# Mutating a minibinder against a DJ-1/PfpI family protein

The target is a DJ-1/PfpI family protein from Candidatus Enteromonas.

Target sequence: MKTIAILLHDGFEQTEALATMDILHRSHAFDITLLSDMDGLEVKSSSGLIVKADKLLRDSSTDDFDIMVIPGGKAGVEGLYASEPAMLLIKKAIEAGKHVHAICAAPSILGRIGYLKGKKATCFPGFELGEAIWQDESVVVDGITITGRSMGYSIDFAHAIVKLEAGEEADKRIYAGQLGLRAKE

Starting minibinder: SPREEYKRPYADMSKKEMMEFFKAAFGTDSDEEAEEYADKLIAQVRRARREAGIDDDEEYDEILRRR

A model of the two together, with the target as the first chain:
Amino acid sequence: MKTIAILLHDGFEQTEALATMDILHRSHAFDITLLSDMDGLEVKSSSGLIVKADKLLRDSSTDDFDIMVIPGGKAGVEGLYASEPAMLLIKKAIEAGKHVHAICAAPSILGRIGYLKGKKATCFPGFELGEAIWQDESVVVDGITITGRSMGYSIDFAHAIVKLEAGEEADKRIYAGQLGLRAKE
Amino acid sequence: SPREEYKRPYADMSKKEMMEFFKAAFGTDSDEEAEEYADKLIAQVRRARREAGIDDDEEYDEILRRR
């Protein structure tokens, strides 16, 4: 079972983090670990929700996960970018060939460090993608990196991750259930 | 034509519209913050237009000035 690390810093976008987590969990294909970039396990969302993470980000290494997911939230993303432990972990994950997915403002972290050069990507408008090939699409899949435009596409973003990382059949099985529909046989 | 096939959801917004968009999106009434992000979006749209082969910056400047 693949392990997904979701990076949280105070100011993270709760819908992007939690809806993504919920869809990924429903696939039954992943172990999900919330990593706190704060001094403790409690992380406050941009809307004031407090989430208790599973582990401190500074105590984590790339051996602890296969996949990294970075939610948006303007303040959360700037906090991660200013965090030496967070940026070190992100850069090491990329160097180790781990899959990295980001939504809303968070793709700008990948853009600023040059990772998106020549790759197709999207982000919330006004955030920097560096030398990426900017796409006007809600979710962009380019190899091992998926980017999402904004909070309203969190569920689509999560489904793209399930499809890439666990396969189309796994993704189809959860679509009906999340809509309250009975799956076709 | 290639110009008609190029579509960006932000390329037809005036700067005033962009500032209103960012104020709503960030929950702020700061003109300074909204303008900072509007200028970033403008730069992003200009780059995308150049990459698409659209070299009519005067036309885009007129869009930006609309009220």
């Amino acid at each position: 079972m693949k392990t997904i690390a979701i990076l949280l810093h105070d100011g993270f976008e709760q819908t992007e983090a939690l809806a993504t987590m919920d869809i990924l969990h429903r696939s039954h294909a992943f172990d999900i670990t919330l990593l706190s970039d704060m001094d403790g396990l409690e992380v406050k969302s941009s809307s004031g929700l407090i989430v208790k993470a599973d582990k401190l980000l500074r105590d984590s290494s790339t051996d602890d996960f296969d996949i990294m997911v970075i939610p948006g939230g303007k303040a959360g993303v700037e906090g991660l970018y200013a965090s030496e432990p967070a940026m070190l972990l992100i850069k090491k994950a990329i160097e180790a060939g781990k899959h990295v997915h980001a939504i809303c403002a968070a793709p700008s972290i990948l853009g600023r460090i040059g990772y998106l050069k020549g790759k197709k990507a999207t982000c919330f408008p006004g955030f920097e993608l560096g030398e990426a090939i900017w796409q006007d699409e809600s979710v962009v899949v380019d190899g091992i990196t998926i980017t999402g435009r904004s909070m309203g596409y969190s569920i689509d973003f999560a489904h793209a991750i399930v499809k890439l990382e666990a396969g189309e059949e796994a993704d189809k099985r959860i679509y009906a259930g999340q809509l309250g529909l009975r799956a076709k046989e | 034509s290639p110009r008609e096939e190029y579509k960006r959801p932000y390329a037809d917004m005036s700067k005033k519209e962009m500032m209103e968009f960012f104020k709503a999106a960030f929950g702020t009434d700061s003109d300074e913050e909204a303008e900072e992000y509007a200028d970033k979006l403008i730069a992003q749209v200009r780059r995308a237009r150049r990459e698409a082969g659209i070299d009519d910056d005067e036309e885009y400047d007129e869009i930006l000035r609309r009220r």

All structures and changes in binding described here are computed, not measured.

## Trial 1: F22Y+A25F

In the binder's second helix, Phe22 rests on the target's Pro125 and Ala25 on its Phe124. The predicted effect of F22Y+A25F is neutral for binding, so the starting design remains the running best.

Tyr22 hydrogen-bonds to the target's Lys74, and Phe25 still meets Phe124. The pose shifts, however, and among other changes the binder's Glu33 loses its salt bridge to Lys74. Gains and losses may simply cancel.

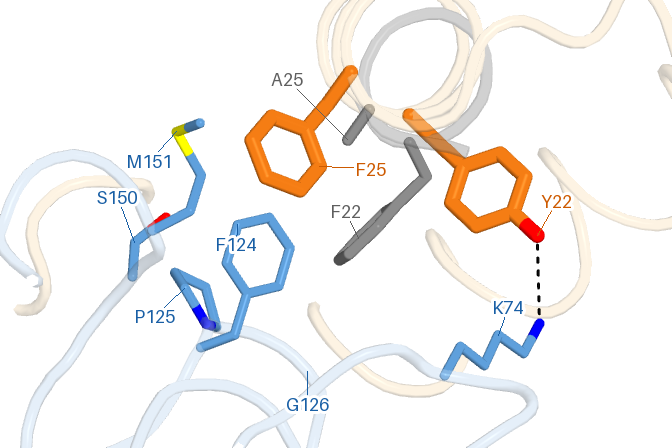
F22Y+A25F near the target's Lys74, Phe124 and Pro125, with old side chains gray, new ones orange and target residues blue. These views use one predicted model apiece and draw its polar contacts as dashes; a bond that most other predictions lack is treated as absent in the text.

## Trial 2: K40I+Q44I

In the third helix, Lys40 lies against the target's Gly126, while Gln44 hydrogen-bonds to the backbone of Gly126 and Phe127 and touches Trp134. Under K40I+Q44I, the modelled interface becomes much weaker.

The variant has no reliable placement on the target. Isoleucine's side chain cannot form hydrogen bonds, so the target backbone may be left without a partner, though either mutation could contribute.

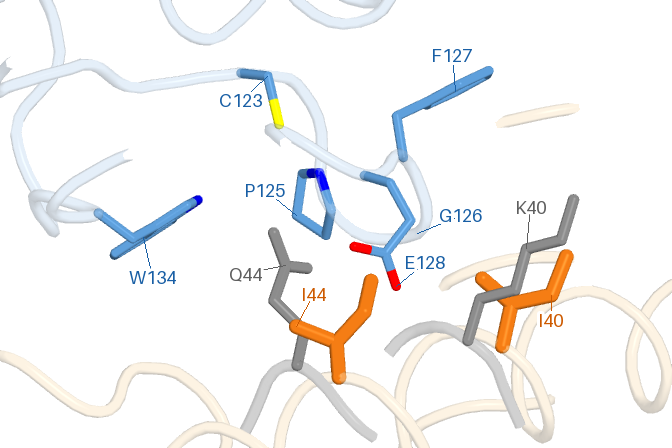
K40I+Q44I beside the target's Gly126, Phe127 and Trp134.

## Trial 3: R8Q+L41R

Arg8, in the first helix, only grazes the target's Trp134 and Asp136, and Leu41, in the third, contacts its Pro125. Under R8Q+L41R, predicted affinity moves sharply downward.

No dependable binding geometry emerges. A charged arginine plausibly suits the nonpolar proline ring less well than leucine does, but its effect cannot be separated from that of R8Q.

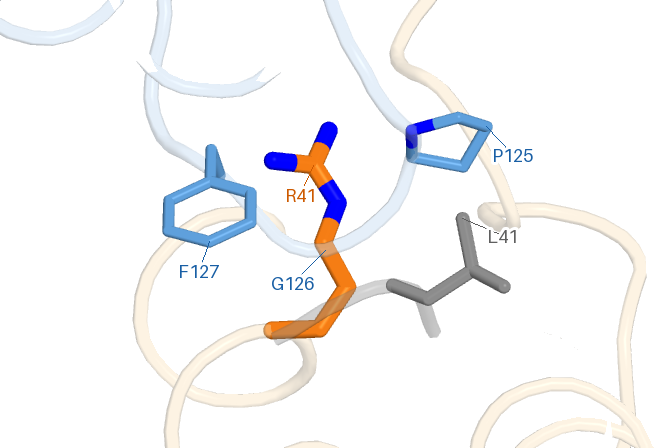
L41R near the target's Pro125, Gly126 and Phe127.

## Trial 4: E33H

Glu33, in the third helix, forms a salt bridge with the target's Lys74. Once E33H is made, the binder is expected to grip the target more loosely than the running best does.

The pose becomes uncertain. Histidine is shorter than glutamate and mostly uncharged at neutral pH, so losing the attraction to lysine is a likely cause.

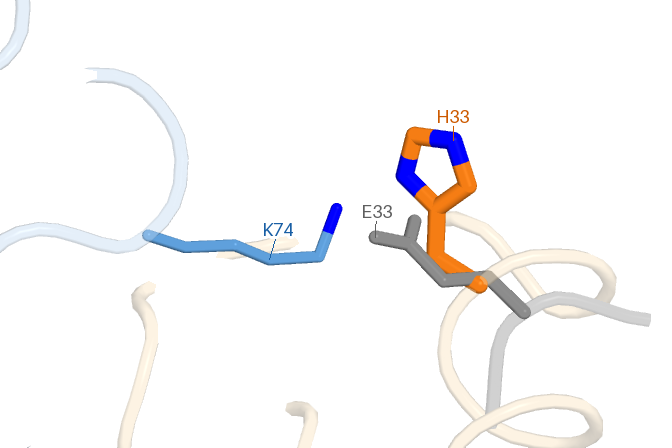
E33H next to the target's Lys74.

## Trial 5: A25F+F26Y

Ala25 and Phe26, neighbors in the second helix, both lean on the target's Phe124. The computed effect of A25F+F26Y is unfavorable for binding.

The new side chains cannot be placed with confidence. Since A25F is tolerated alongside F22Y, bulk at position 25 is not a sufficient explanation. The added hydroxyl at position 26, or the combination, may fit poorly.

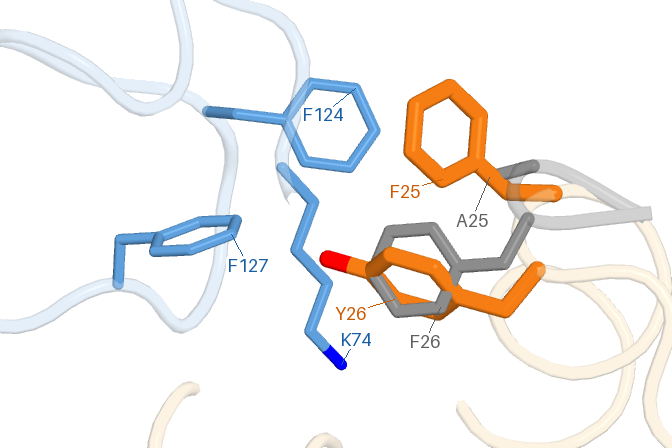
A25F+F26Y with the target's Lys74, Phe124 and Phe127.

## Trial 6: F22Q+Q44L

The binder's Phe22 covers the target's Pro125, and its Gln44 bonds to the backbone of Gly126 and Phe127. Under F22Q+Q44L, the interface is predicted to weaken.

The complex has no well-defined arrangement. A polar group replaces a ring on a nonpolar surface, and a hydrocarbon replaces an amide facing polar backbone. Either mismatch could account for the loss.

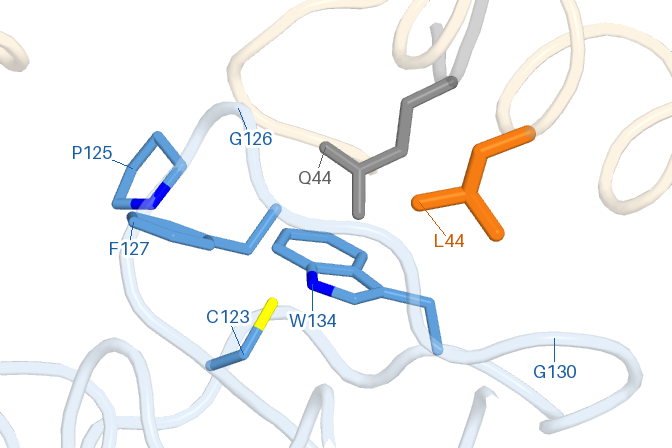
Q44L near the target's Gly126, Phe127 and Trp134.

## Trial 7: E33Q+Q44R

Both positions make polar contacts from the third helix, Glu33 with the target's Lys74 and Gln44 with its loop backbone. Under E33Q+Q44R, computed affinity falls steeply.

No trustworthy pose is found. Glutamine keeps glutamate's shape without its charge, while arginine can donate hydrogen bonds but may be too long for the space Gln44 occupies. Their separate costs are unknown.

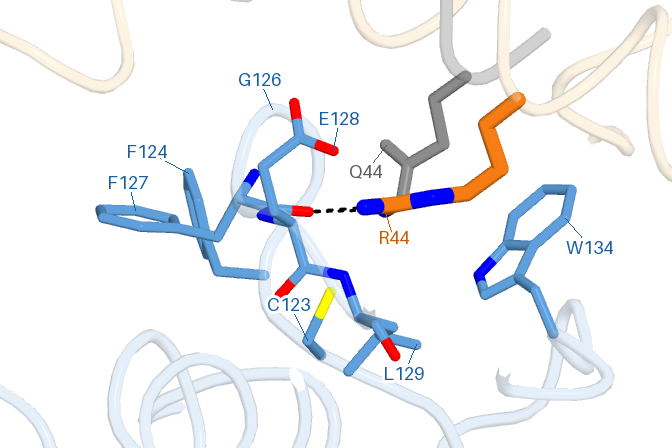
Q44R beside the target's Gly126, Phe127 and Glu128.

## Trial 8: V45I+R47G

Further along the third helix, Val45 brushes the target's Trp134 and Arg47 its Gly130. Once V45I+R47G is made, the modelled grip is looser than that of the running best.

The binder's placement is doubtful, and such marginal contacts do little to explain the loss. Glycine tends to destabilize helices, so the cost may arise within the binder.

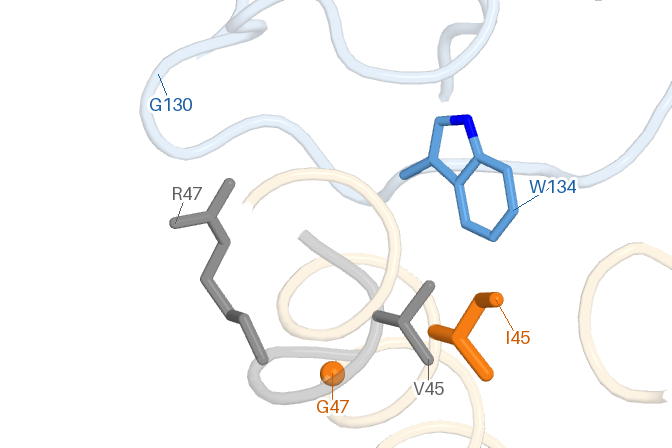
V45I+R47G with the target's Gly130 and Trp134.

## Trial 9: Y6F

Tyr6, in the first helix, has no consistent contact with the target. The predicted effect of Y6F is favorable for binding, and this variant becomes the running best.

Phe6 makes no lasting contact either. Elsewhere, the binder's Pro9 settles against the target's Trp134, while Tyr10, Gln44 and Ala48 leave that ring. Removing the hydroxyl may alter how the helix sits, but the contacts do not explain the gain.

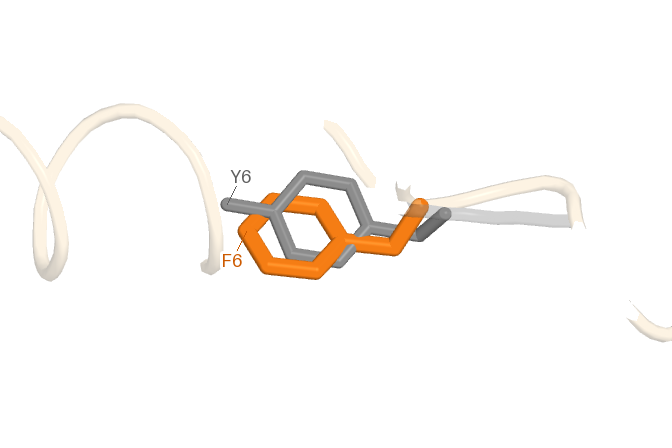
Y6F, with the old binder laid onto the new pose and no target residue close enough to draw.

## Trial 10: M18L+A25G

In the second helix, Met18 makes no regular target contact, and Ala25 meets the target's Phe124. Under M18L+A25G, the predicted interface becomes weaker, so the Y6F design stays in place.

The pose is poorly determined. Glycine removes the methyl group that touches Phe124 and may loosen the helix, although M18L could also disturb the binder's own packing.

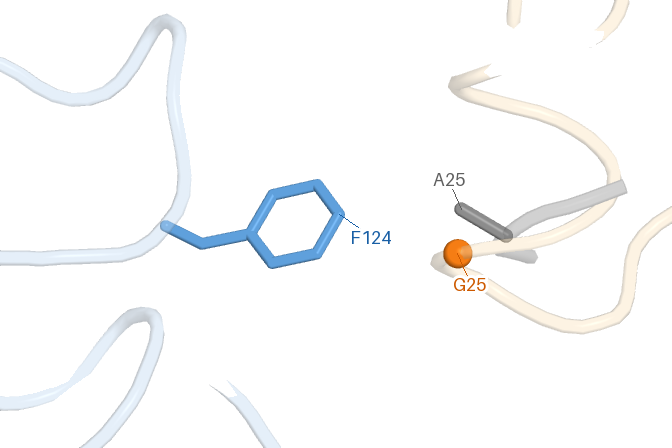
A25G beside the target's Phe124.

## Trial 11: K7F+R8K

In the first helix of the running best, Lys7 has no stable target contact and Arg8 lies on the target's Trp134. Under K7F+R8K, predicted affinity moves strongly upward. Both mutations join Y6F in the new running best.

Phe7 now contacts Trp134, and Lys8 disengages. The binder's Pro2 reaches the target's Ile133, Arg3 reaches Trp134 and Phe6 reaches Pro125, while Pro9 leaves Trp134 and Asp136 and Phe26 leaves Phe124. An aromatic partner for tryptophan plausibly draws the start of the helix onto the target, but the credit belongs to the pair of mutations.

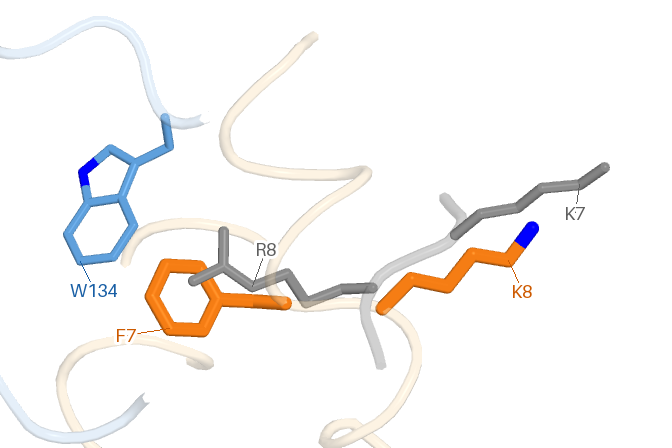
K7F+R8K at the target's Trp134, with the old binder laid onto the new pose.

## Trial 12: F22L+E33D

The binder's Phe22 now spans the target's Phe124 and Pro125, and its Glu33 both lies against Lys74 and pairs with its charge. Once F22L+E33D is made, the binder is expected to hold the target less tightly than the running best does.

Asp33 preserves the salt bridge, but Leu22 only skims Phe124 and Pro125. The binder's Leu41 gains contact with Pro125, and Lys40 loses Gly126. Poorer coverage by the smaller leucine is a reasonable explanation, though the shorter acid may also cost something.

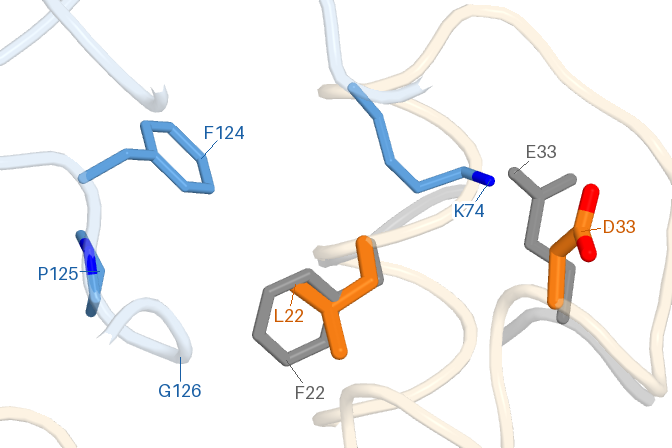
F22L+E33D with the target's Lys74, Phe124 and Pro125.

## Trial 13: F6E+E33Q

In the running best, Phe6 nestles among the target's Pro125, Trp134, Gln135, Asp136 and Arg149, and Glu33 pairs with its Lys74. The computed effect of F6E+E33Q is highly unfavorable for binding.

No convincing pose remains. Glutamate at position 6 gives up ring packing and would bring a negative charge near Asp136, which Arg149 may not offset. E33Q also removes the charge facing Lys74, so the blame cannot be divided.

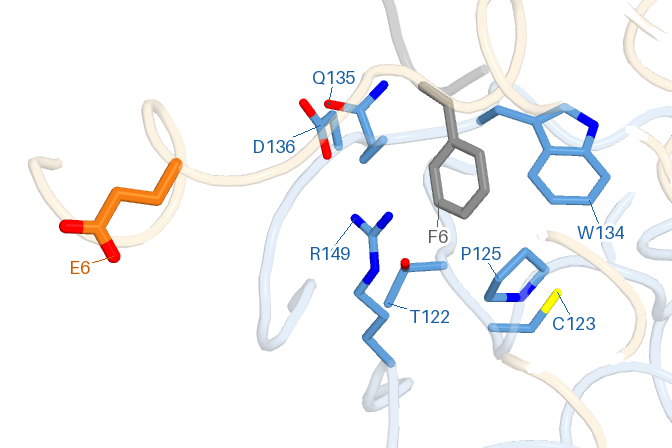
F6E near the target's Pro125, Trp134, Asp136 and Arg149, with the variant laid onto the earlier design's pose.

## Trial 14: Q44Y

The binder's Gln44 sits against the target's Gly126 and hydrogen-bonds to the backbone there and at Phe127. Under Q44Y, the modelled interface becomes far weaker.

Tyr44 contacts the target's Phe127, Glu128 and Trp134, but the backbone hydrogen bonds disappear, as does the contact between the binder's Lys40 and Gly126. This mutation isolates position 44 and suggests that extra packing cannot replace a well-placed amide. That reading also fits the losses in the paired trials with isoleucine, leucine and arginine.

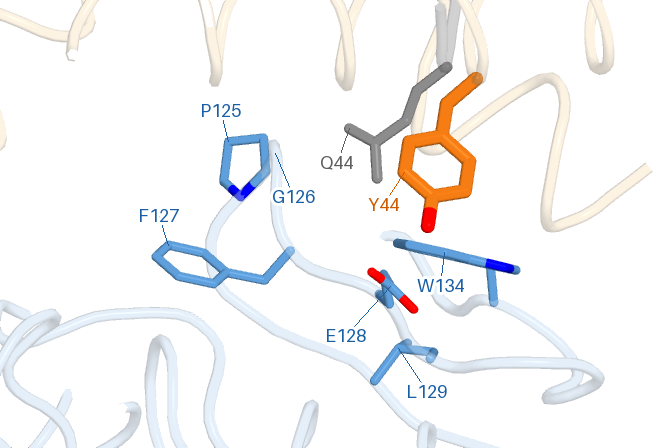
Q44Y among the target's Gly126, Phe127, Glu128 and Trp134.

## Trial 15: D12K+I54D

Asp12 and Ile54 lie in binder loops, and neither regularly touches the target. Under D12K+I54D, predicted affinity hardly moves, and the running best is retained.

Lys12 and Asp54 also stay clear of the target, which probably explains why such large changes in chemistry matter so little.

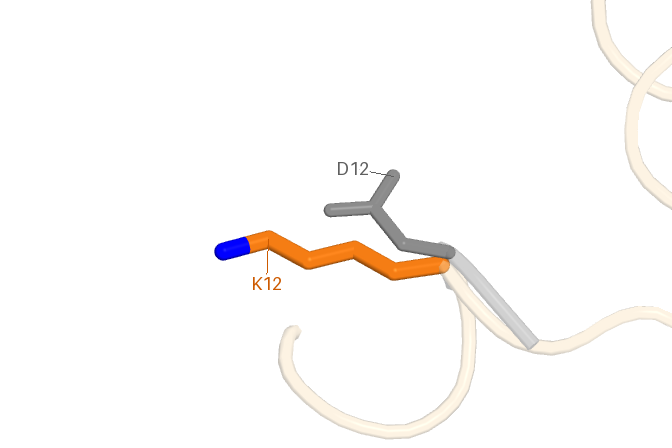
D12K, with no target residue near enough to draw.

## Trial 16: Y10L

Tyr10, in the first helix, rests on the target's Pro125 and hydrogen-bonds to its Arg149. Once Y10L is made, the predicted grip is much looser than that of the running best.

Leu10 touches Pro125, Trp134 and Asp136 but cannot form the hydrogen bond. The pose shifts, bringing the binder's Leu41 onto Pro125 and Gln44 and Ala48 onto Trp134, while Pro2, Arg3 and Phe6 lose their hold on Ile133, Trp134 and Pro125, respectively. Tyrosine's ring and hydroxyl together appear to position the first helix.

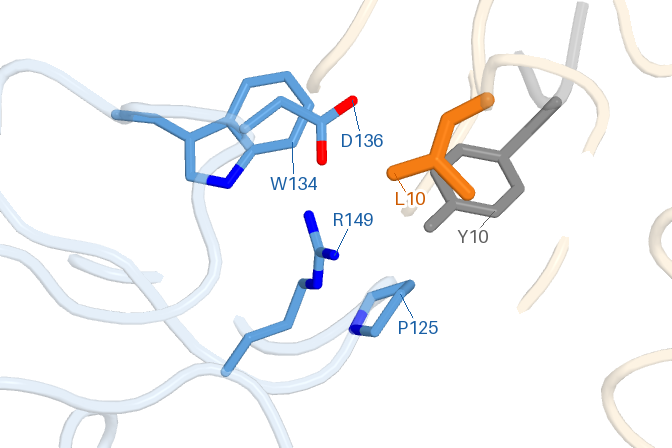
Y10L with the target's Pro125, Trp134, Asp136 and Arg149.

## Trial 17: E5R

Glu5, in the first helix, makes only glancing contact with the target's Asp136. The computed effect of E5R is neutral for binding, and the mutation is not carried forward.

Arg5 is just as marginal. Reversing the charge near an aspartate could help in principle, but these side chains probably meet too little for it to count.

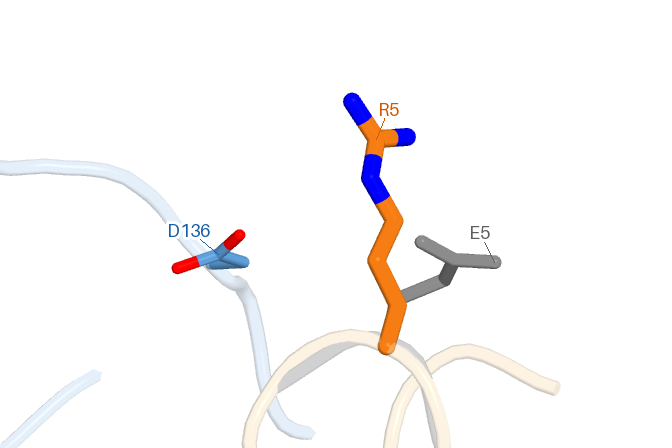
E5R near the target's Asp136.

## The best design

The overall best carries Y6F+K7F+R8K. It is predicted to bind far better than the starting design, with a confidently modelled interface.

Final sequence: SPREEFFKPYADMSKKEMMEFFKAAFGTDSDEEAEEYADKLIAQVRRARREAGIDDDEEYDEILRRR

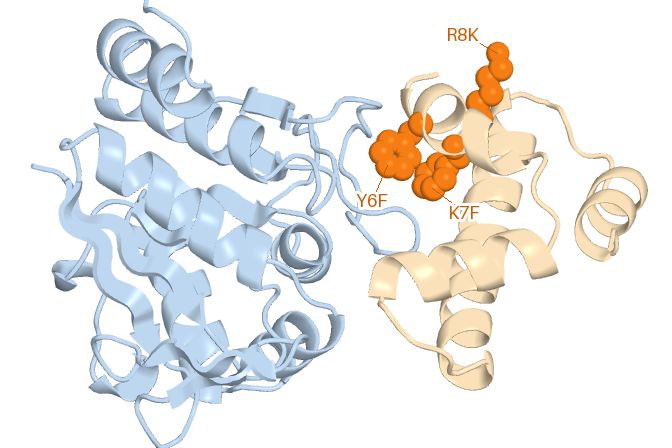
The whole final complex, with the target pale blue, the binder pale orange and the side chains that differ from the start as orange spheres.

## What this target wants from a binder

The site consists mostly of target loops, and the predictions favor covering their exposed rings with aromatic side chains. In the binder's first helix, Phe6 fits between Pro125 and Trp134, Phe7 lies on Trp134, and Pro2 and Arg3 extend the contact along Ile133 and Trp134. In the second helix, Phe21 and Phe22 cover the target's Phe124 and Pro125, with Ala25 also on Phe124. The binder's Phe26 and Tyr37 meet the target's Phe127 and Lys74, although Phe21 and Tyr37 are untested by mutation.

The predictions also favor specific polar partners: tyrosine at binder position 10 for the target's Arg149, glutamate at 33 for Lys74, and glutamine at 44 for the backbone of Gly126 and Phe127. These positions have the clearest evidence, since a single mutation at each weakens predicted binding.

Avoid trading those polar interactions for packing alone. Paired mutations also argue, less firmly, against charge at binder positions 6 and 41, smaller nonaromatic side chains at 22, and glycine within the helices. The charge changes tried at peripheral positions 5, 12 and 54 offer no predicted gain.